# Tuning an antibody against a Deinococcus META domain

The target is a META domain-containing protein from Deinococcus, possibly just one domain of it.

Target sequence: MLTLLAALSLLPGPVWSLTRITPAGRESFTLGPRLTPPSLTLSRLALPTGTLGVTGTTGCSPLKGRVTVRGAAVRFTVLNAGTTERCPDHALGLREDFLRLLSGATRSEVRDQTLILSGAAGELVFTRRSAGPRGP

Starting antibody Fv, with each chain numbered sequentially: VH: EVQLVESGGGLVQPGGSLRLSCAASGFTLSDYRMHWVRQAPGKGLEWVASILTKYGRTSYADSVKGRFTISADTSKNTAYLQMNSLRAEDTAVYYCARDMRPVGTYYGLMAMSYWGQGTLVTVSS VL: DIQMTQSPSSLSASVGDRVTITCRASQSIDDYLAWYQQKPGKAPKLLIYSASSLQSGVPSRFSGSRSGTDFTLTISSLQPEDFATYYCQQDLNYPLTFGQGTKVEIK

Structure prediction before any mutation:
Amino acid sequence: MLTLLAALSLLPGPVWSLTRITPAGRESFTLGPRLTPPSLTLSRLALPTGTLGVTGTTGCSPLKGRVTVRGAAVRFTVLNAGTTERCPDHALGLREDFLRLLSGATRSEVRDQTLILSGAAGELVFTRRSAGPRGP
Amino acid sequence: EVQLVESGGGLVQPGGSLRLSCAASGFTLSDYRMHWVRQAPGKGLEWVASILTKYGRTSYADSVKGRFTISADTSKNTAYLQMNSLRAEDTAVYYCARDMRPVGTYYGLMAMSYWGQGTLVTVSS
Amino acid sequence: DIQMTQSPSSLSASVGDRVTITCRASQSIDDYLAWYQQKPGKAPKLLIYSASSLQSGVPSRFSGSRSGTDFTLTISSLQPEDFATYYCQQDLNYPLTFGQGTKVEIK
């Protein structure tokens, strides 16, 4: 099992595309081809040890932030998630829940091609990709 | 049980105004996208407007932009269509409809699984 | 705008017949297509969503399929209650657009 820090030995880091989201108290939802998946790329920056840069997409807006990592423990800080003006209506709920679960994540697990972020708000499951899924 | 009841239709002269209501029960209106769809006598279905109250989003068909306004009053669980500058071609039965899934289910569907009975609007001299 | 072209405009059929209605999108819409049934004086009823998924409570004689931008509604064995007008609708983008309808009548 790899930690997030060990997984970032190469630049650019892998793209983690969301494949499943489970908000606390709600059904698990597996993303299909109808939705552009949110994604994350983690990178080393000139930052304190254990802090990584976060870039990516909410599925319809750019995402920038940081994550502090101590073993399996994580804490994400979203610095900018863009605006919703270019988001199609069907993407708004996913974007909202993705950002909330990401900001609430306290634990990480990396296993093969899978990244799992979890916390009291729910669980996010990502698959490692070099390119995002093809949208309509 | 989910129900949608339209009201406010009637006879109006060209250039006049009318407000349609869609009273919703059995669900919280702000959790879903709501639509108005009209059907002129003997004709097909035409989408008119949609509202996504949770996110403050509205959309309109080109034929009604600038003349019609869709809105909602969440305290009354009711959607509205304010129709101004009415024309003869606006004559139709107006249906309100609700999306199949609530906003947060991520299916991306705008398929309309619940419909009201319709209310007739006649624009005539 | 995405235009939906339905064919035929009307058809006559007997109880027990296999009926096929076609809808073509003017551009790619993936599987973002719904089918509705409407009887005179009534609101439309959702039959099929996501091109091929059957809505709850709809009889299994109804099915939907897609080939590229061509979509098909099939009624495998027409029943007396199936004489109605059928509409397709794309639900990918605003403006939401319907086909012009196909009236299925008793022969």
């Amino acid at each position: 099992m790899l930690t997030l820090l060990a997984a970032l030995s190469l630049l650019p880091g892998p793209v983690w595309s969301l494949t499943r989201i489970t908000p606390a108290g709600r059904e698990s939802f597996t993303l299909g081809p109808r939705l552009t998946p949110p994604s994350l790329t983690l990178s080393r920056l000139a930052l304190p040890t254990g802090t990584l840069g976060v870039t990516g997409t909410t599925g319809c807006s750019p995402l920038k932030g940081r994550v502090t990592v101590r073993g399996a423990a994580v804490r994400f800080t979203v610095l900018n998630a863009g605006t919703t003006e270019r988001c199609p209506d069907h993407a708004l709920g996913l974007r909202e829940d993705f950002l909330r679960l990401l900001s609430g994540a306290t634990r990480s697990e990396v296993r093969d091609q899978t990244l799992i972020l979890s916390g009291a708000a729910g669980e996010l499951v990502f698959t490692r990709r070099s390119a995002g899924p093809r949208g309509p | 049980e989910v129900q949608l009841v339209e009201s406010g239709g009637g006879l109006v002269q060209p250039g006049g105004s009318l407000r349609l209501s869609c009273a919703a029960s059995g669900f919280t209106l702000s959790d879903y996208r709501m639509h108005w769809v009209r059907q002129a006598p003997g004709k097909g279905l035409e989408w008119v407007a949609s509202i996504l109250t949770k996110y403050g989003r509205t959309s309109y068909a080109d034929s009604v932009k600038g003349r019609f306004t869709i809105s909602a009053d969440t305290s009354k669980n009711t959607a509205y269509l304010q129709m101004n500058s009415l024309r003869a071609e606006d004559t139709a039965v107006y249906y309100c409809a609700r999306d199949m899934r609530p906003v947060g289910t991520y299916y991306g569907l705008m398929a309309m699984s619940y419909w009201g009975q319709g209310t007739l609007v006649t624009v005539s001299s | 705008d995405i235009q939906m072209t339905q064919s035929p405009s009307s058809l006559s059929a007997s109880v027990g017949d296999r009926v096929t209605i076609t809808c073509r999108a003017s551009q790619s819409i993936d599987d973002y297509l719904a089918w509705y049934q409407q009887k005179p004086g009534k609101a439309p009823k959702l039959l099929i969503y996501s091109a091929s998924s059957l809505q709850s409570g709809v009889p299994s004689r109804f099915s939907g399929s897609r080939s590229g931008t061509d979509f098909t509604l099939t009624i495998s064995s027409l029943q007396p209650e199936d004489f109605a007008t059928y509409y397709c609708q794309q639900d990918l983008n605003y403006p939401l657009t319907f086909g012009q309808g196909t009236k299925v009548e008793i022969k």

Every structure and change in binding described here was computed, and none was measured.

## 1. VH R33F + R57K + T105R + Y107R

VH R33 and R57 both formed salt bridges with target D89, and R57 also touched L92 and the backbone of T84 and C87. VH T105 grazed target R26 and F29, while VH Y107 rested on F29.

The variant came out behind in the prediction, and the starting design remained the template. Its pose shifted: VH R105 paired with target E96 and D97 but sat near the like-charged R26, and VH K54 and Y55 lost E96. VH K57 kept only the D89 bridge, and VH F33 merely packed there. The new charge pairs apparently did not cover the losses.

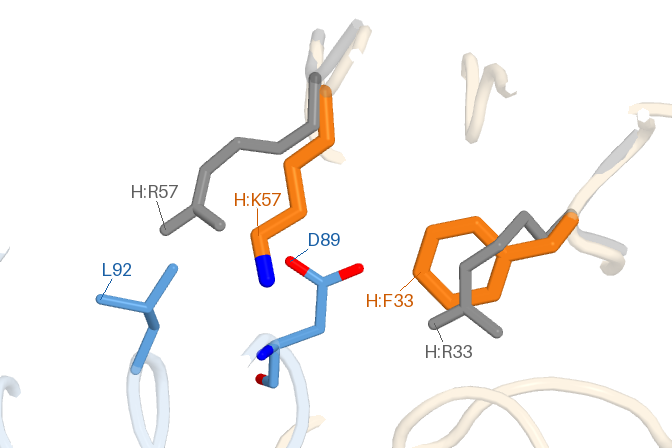
VH R57K + R33F near target D89 and L92, with the old binder laid onto the new pose, old side chains gray, new ones orange and target residues blue. The close-ups each come from a single predicted structure, whose polar contacts are dashed; only those that persist from model to model count as bonds in the text.

## 2. VH G104H

VH G104, in CDR-H3, hydrogen-bonded to target R26 through its backbone.

Predicted binding was improved, and this variant became the template. Histidine kept the same bond, so its own contacts do not explain the gain. The loop did settle differently, with VH Y107 taking over from Y106 against target G93, L94 and D97.

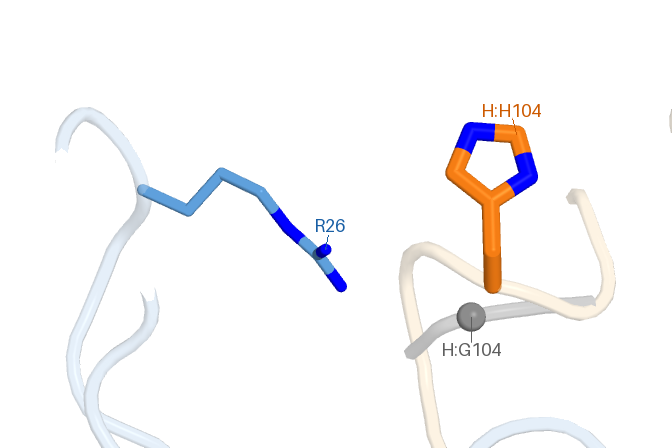
VH G104H beside target R26.

## 3. VH R57S + Y107S

VH R57 contacted target D89, L92 and the C87 backbone. VH Y107 lay against target F29, G93, L94 and D97 and hydrogen-bonded to R26 and D97.

The pair was predicted to be tolerated, though it was not kept. Both serines made only faint contact, but neighbors may have compensated: VH Y55 reached target G93, VH Y106 bonded to R26, and the VH G108 backbone bonded to R34.

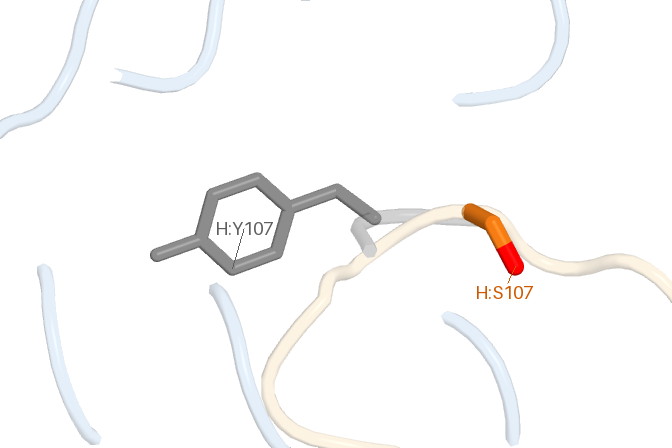
VH Y107S, with the old binder laid onto the new pose and no target residue near enough to draw.

## 4. VH Y55N

VH Y55, in CDR-H2, leaned on target L92 and hydrogen-bonded to E96.

This mutation was predicted to be severely damaging and was discarded. No reliable bound structure emerged. Asparagine can form hydrogen bonds, but it probably lacks the reach and flat surface needed to serve both partners.

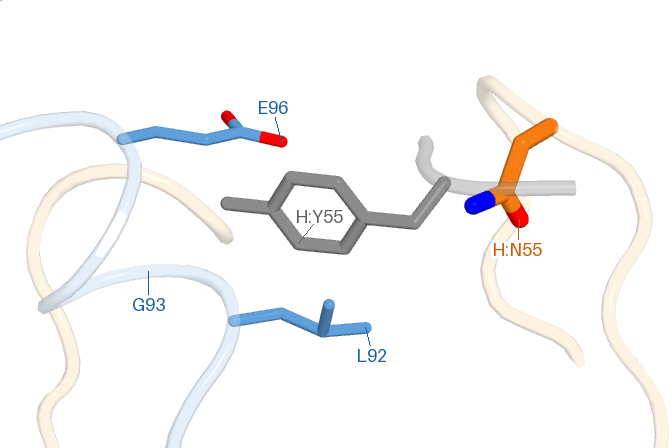
VH Y55N with target L92, G93 and E96.

## 5. VH R33Y + L52E + R57S + VL Y94W

All four original residues surrounded target D89. In this template VH R33 only brushed it, VH L52 packed against it, VH R57 formed a salt bridge and VL Y94 supplied a hydrogen bond.

The variant was a far poorer predicted binder and was dropped. It could not be placed on the target with confidence. Removing two positive charges and adding a negative one beside an aspartate is a plausible cause, though no single mutation can be blamed.

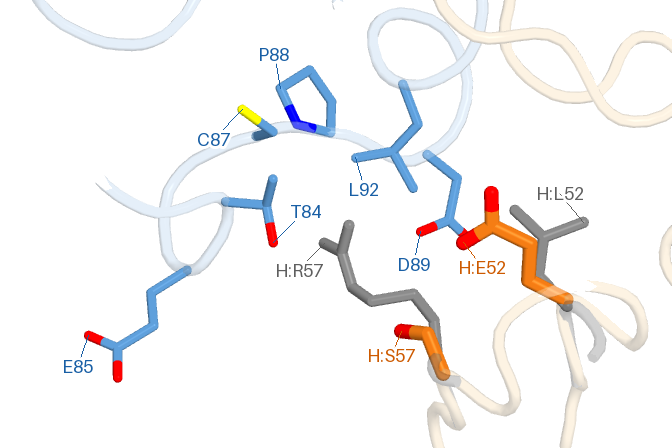
VH R57S + L52E laid onto the earlier pose, near target T84, C87, D89 and L92.

## 6. VL Y32W

VL Y32, in CDR-L1, packed against target R34.

Predicted binding was essentially unchanged, so tyrosine stayed. Tryptophan touched both R34 and H90 of the target, suggesting room for a larger ring but little reward for it.

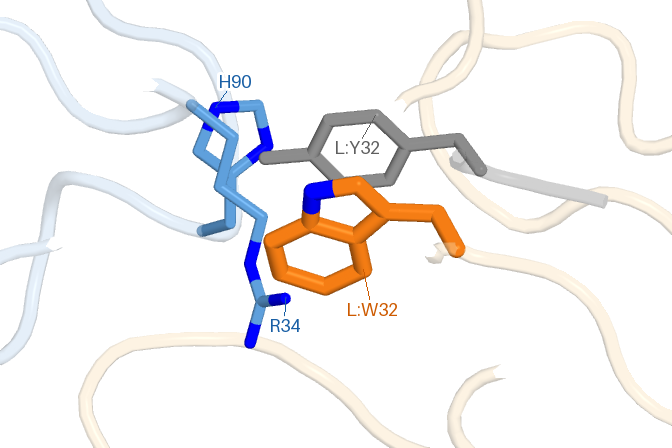
VL Y32W with target R34 and H90.

## 7. VH Y55R + VL D31S

VH Y55 touched target L92 and E96, while VL D31 lay against target R34.

Together the mutations were expected to hurt badly, and neither was retained. The modelled pose was too uncertain to interpret. Arginine could in principle pair with target E96, but this result and Y55N both fit a need for the tyrosine ring. The VL mutation may also have contributed.

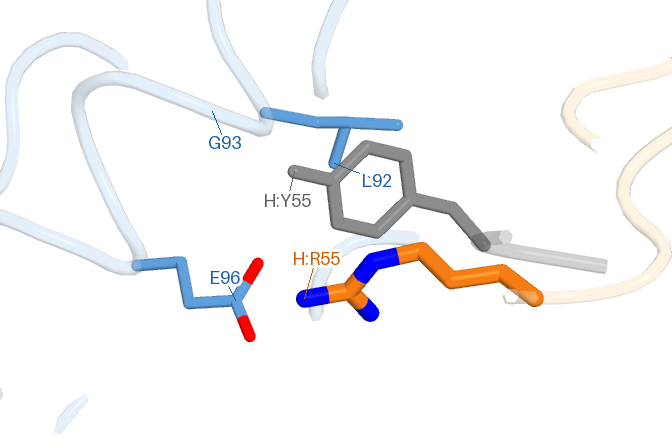
VH Y55R with target L92, G93 and E96.

## 8. VH Y106R + VL D30S

Both original residues were peripheral: VH Y106 skimmed target F29, and VL D30 skimmed target P33 and R34.

This variant came out ahead in the prediction and became the template. VH R106 had no consistent partner, and VL S30 hardly reached target R34. However, VH G108 gained a backbone-to-backbone hydrogen bond with target H90, and VH M110 packed on D89 and H90. The benefit may therefore have come indirectly, from a better-seated CDR-H3.

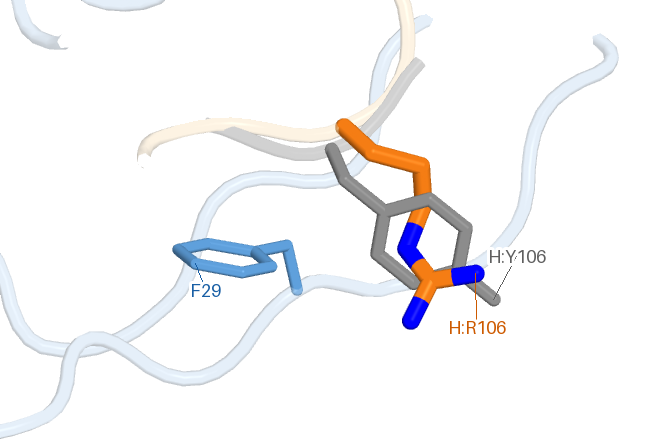
VH Y106R near target F29.

## 9. VH R33T + G108P + VL Y32E + S50G

VH R33 formed a salt bridge with target D89, and VH G108 bonded to the H90 backbone. VL Y32 packed and hydrogen-bonded at target R34 and H90, while VL S50 bonded to R34.

Predicted binding was sharply reduced, leaving the template in place. VH P108 touched target R34 and H90, but the backbone bond disappeared, perhaps because proline has no amide hydrogen to donate. VL E32 gained a salt bridge to R34 while losing H90. VH T33 and VL G50 made no lasting contact, and VH M110 also came away. One new bridge seemingly could not offset all this.

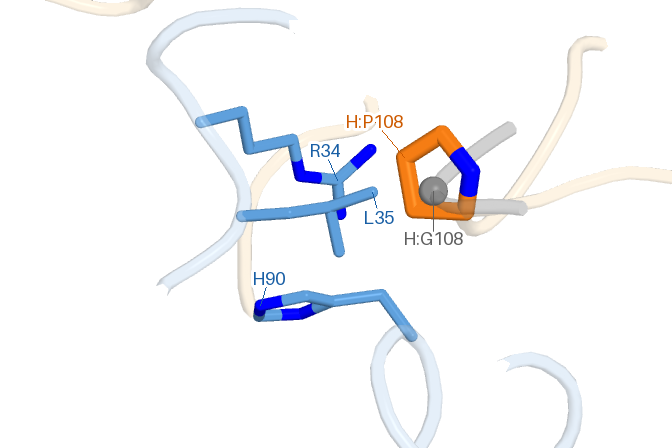
VH G108P with target R34, L35 and H90.

## 10. VH R101K + L109P + M110D + S113A

Within CDR-H3, VH M110 packed on target D89 and H90, and VH L109 just reached R34. VH R101 and S113 had no regular target partners.

The combination was predicted to be advantageous and became the template. VH P109 now packed on target R34, and VH R106 met H90. VH K101, D110 and A113 made no stable contact, and the hydrogen bonds from VH H104 and VL S50 were lost. Proline may have steadied the loop, but the mixed contact changes do not single out a cause.

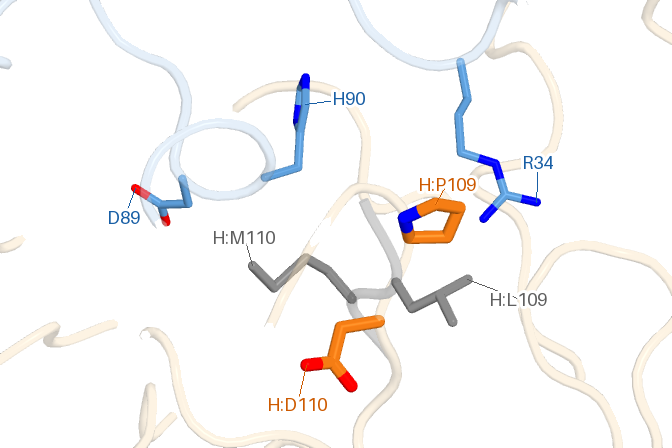
VH M110D + L109P with target R34, D89 and H90.

## 11. VH L52Q + P109D + VL D31Y + L92F

VH L52 sat against target D89. VH P109 packed on target R34, VL D31 formed a salt bridge with it, and VL L92 grazed target H90.

The variant fell far behind in the prediction and was set aside. Neither VH D109 nor VL Y31 engaged the target. VH Q52 and VL F92 made only glancing contact, and VH R33 lost its bridge to target D89. Loosening the hold on both R34 and D89 probably explains the drop.

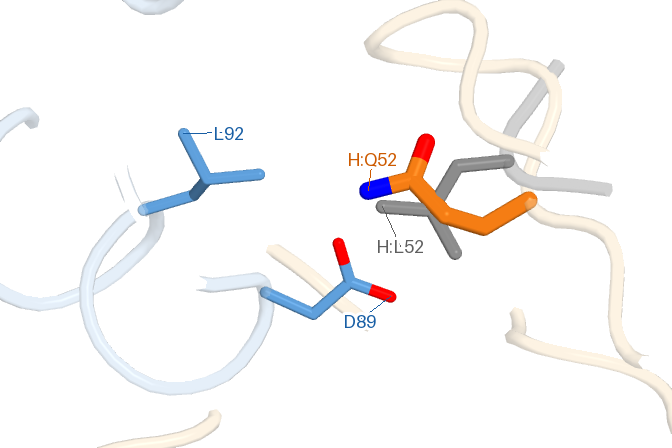
VH L52Q with target D89 and L92.

## 12. VH V103L + H104G

VH V103 lightly touched target L92 and G93, while VH H104 lightly touched target R26, G93, E96 and D97.

The changes made no clear difference to predicted binding and were not adopted. Both replacements stayed at the fringe of the interface. Histidine's earlier advantage may have depended on the loop around it, or VH L103 may have masked its loss.

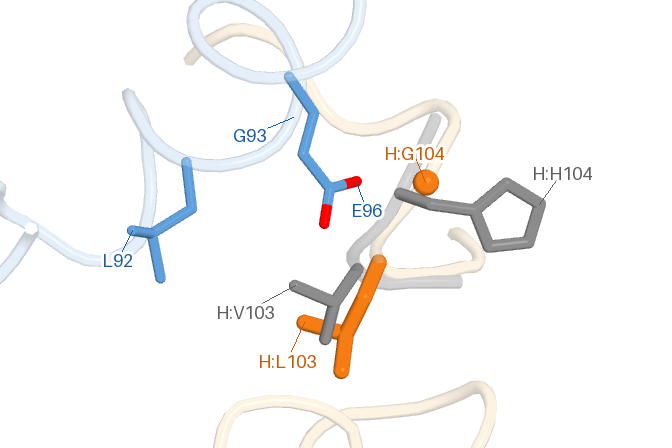
VH H104G + V103L near target L92, G93 and E96.

## 13. VL S53T

VL S53, in CDR-L2, had no persistent contact with the target.

Threonine was predicted to be tolerated, and the template stood. It made no lasting contact either, so its extra methyl group presumably had nothing to pack against.

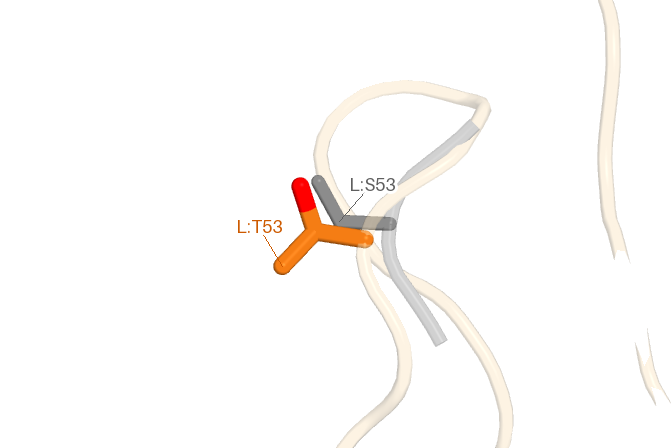
VL S53T, with no target residue close enough to show.

## 14. VH R57H + Y107H

VH R57 contacted target D89, L92 and the T84 and C87 backbone. VH Y107 covered target I21, F29, G93, L94 and D97 and hydrogen-bonded to R26 and D97.

The double mutation was expected to hurt considerably and was not carried forward. VH H57 kept only a hydrogen bond to target D89. VH H107 held target F29, L94 and D97 and added P23, but lost I21, G93 and R26. The VH R106 backbone gained a bond to target L94.

Shorter reach alone is an incomplete explanation, since serines at both positions were tolerated earlier. Perhaps that older template, which still had VH Y106, could compensate better.

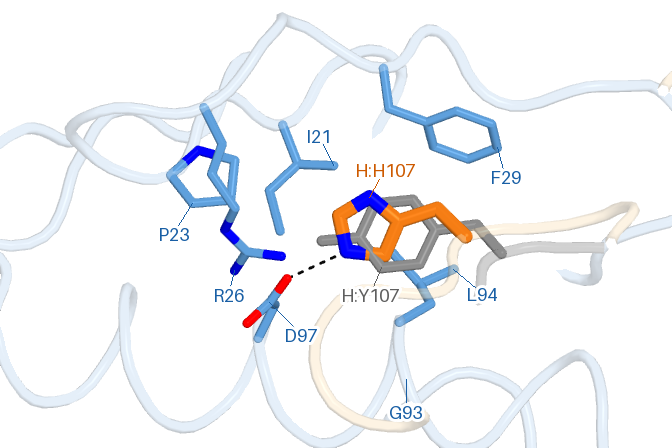
VH Y107H among target I21, P23, R26, F29, G93, L94 and D97.

## 15. VH Y107V + VL S30D

VH Y107 spanned the patch around target F29 and L94, bonding to R26 and D97. VL S30 barely reached target R34.

This variant was a poorer predicted binder, so the template was retained. VH V107 still packed on target F29, L94 and D97, but without tyrosine's hydrogen bonds. VL D30 and S28 gained contacts at target R34, and the VH T105 backbone bonded to R26. Meanwhile, VH R33 lost target D89, and VH R106 and G108 lost H90. Gains at the edge apparently did not repay losses at the center.

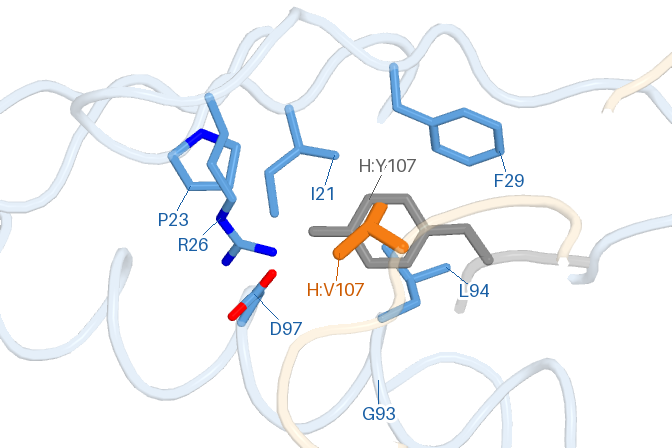
VH Y107V among target I21, P23, R26, F29, G93, L94 and D97.

## What this target wants from a binder

Variant 10 was the best design, carrying VH R101K + G104H + Y106R + L109P + M110D + S113A + VL D30S. It was a far better predicted binder than the start, with moderate confidence in its modelled interface.

Final sequence: VH: EVQLVESGGGLVQPGGSLRLSCAASGFTLSDYRMHWVRQAPGKGLEWVASILTKYGRTSYADSVKGRFTISADTSKNTAYLQMNSLRAEDTAVYYCARDMKPVHTRYGPDAMAYWGQGTLVTVSS VL: DIQMTQSPSSLSASVGDRVTITCRASQSISDYLAWYQQKPGKAPKLLIYSASSLQSGVPSRFSGSRSGTDFTLTISSLQPEDFATYYCQQDLNYPLTFGQGTKVEIK

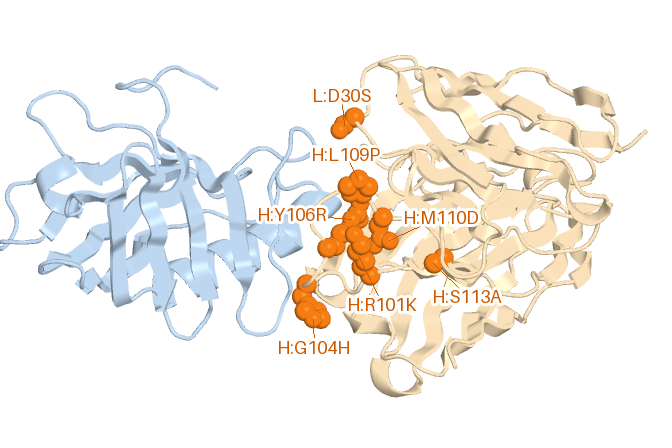
The final complex, with the target pale blue, the binder pale orange and side chains that differ from the start as orange spheres.

The predictions favor positive charges and hydrogen-bond donors around target D89, supplied by VH R33, VH R57 and VL Y94, with VH L52 packing alongside. They favor tyrosine at VH 55 to span target L92 and E96, with VH K54 pairing with E96. In the final loop, they also favor tyrosine at VH 107, covering target I21, F29 and L94 while bonding to R26 and D97.

Target R34 is best served in these models by acidic VL D31, an aromatic ring at VL 32 and packing from VH P109. Target H90 takes a backbone bond from VH G108 and packing from VH R106.

The predictions argue against replacing VH Y55, putting negative charge at VH 52 beside target D89, or trading central contacts for peripheral ones, though most of that evidence comes from combined mutations. The predicted gains all came from variants that changed CDR-H3 while leaving the residues around it that anchor target D89 and E96, namely VH R33, L52, K54, Y55 and R57 and VL Y94, intact.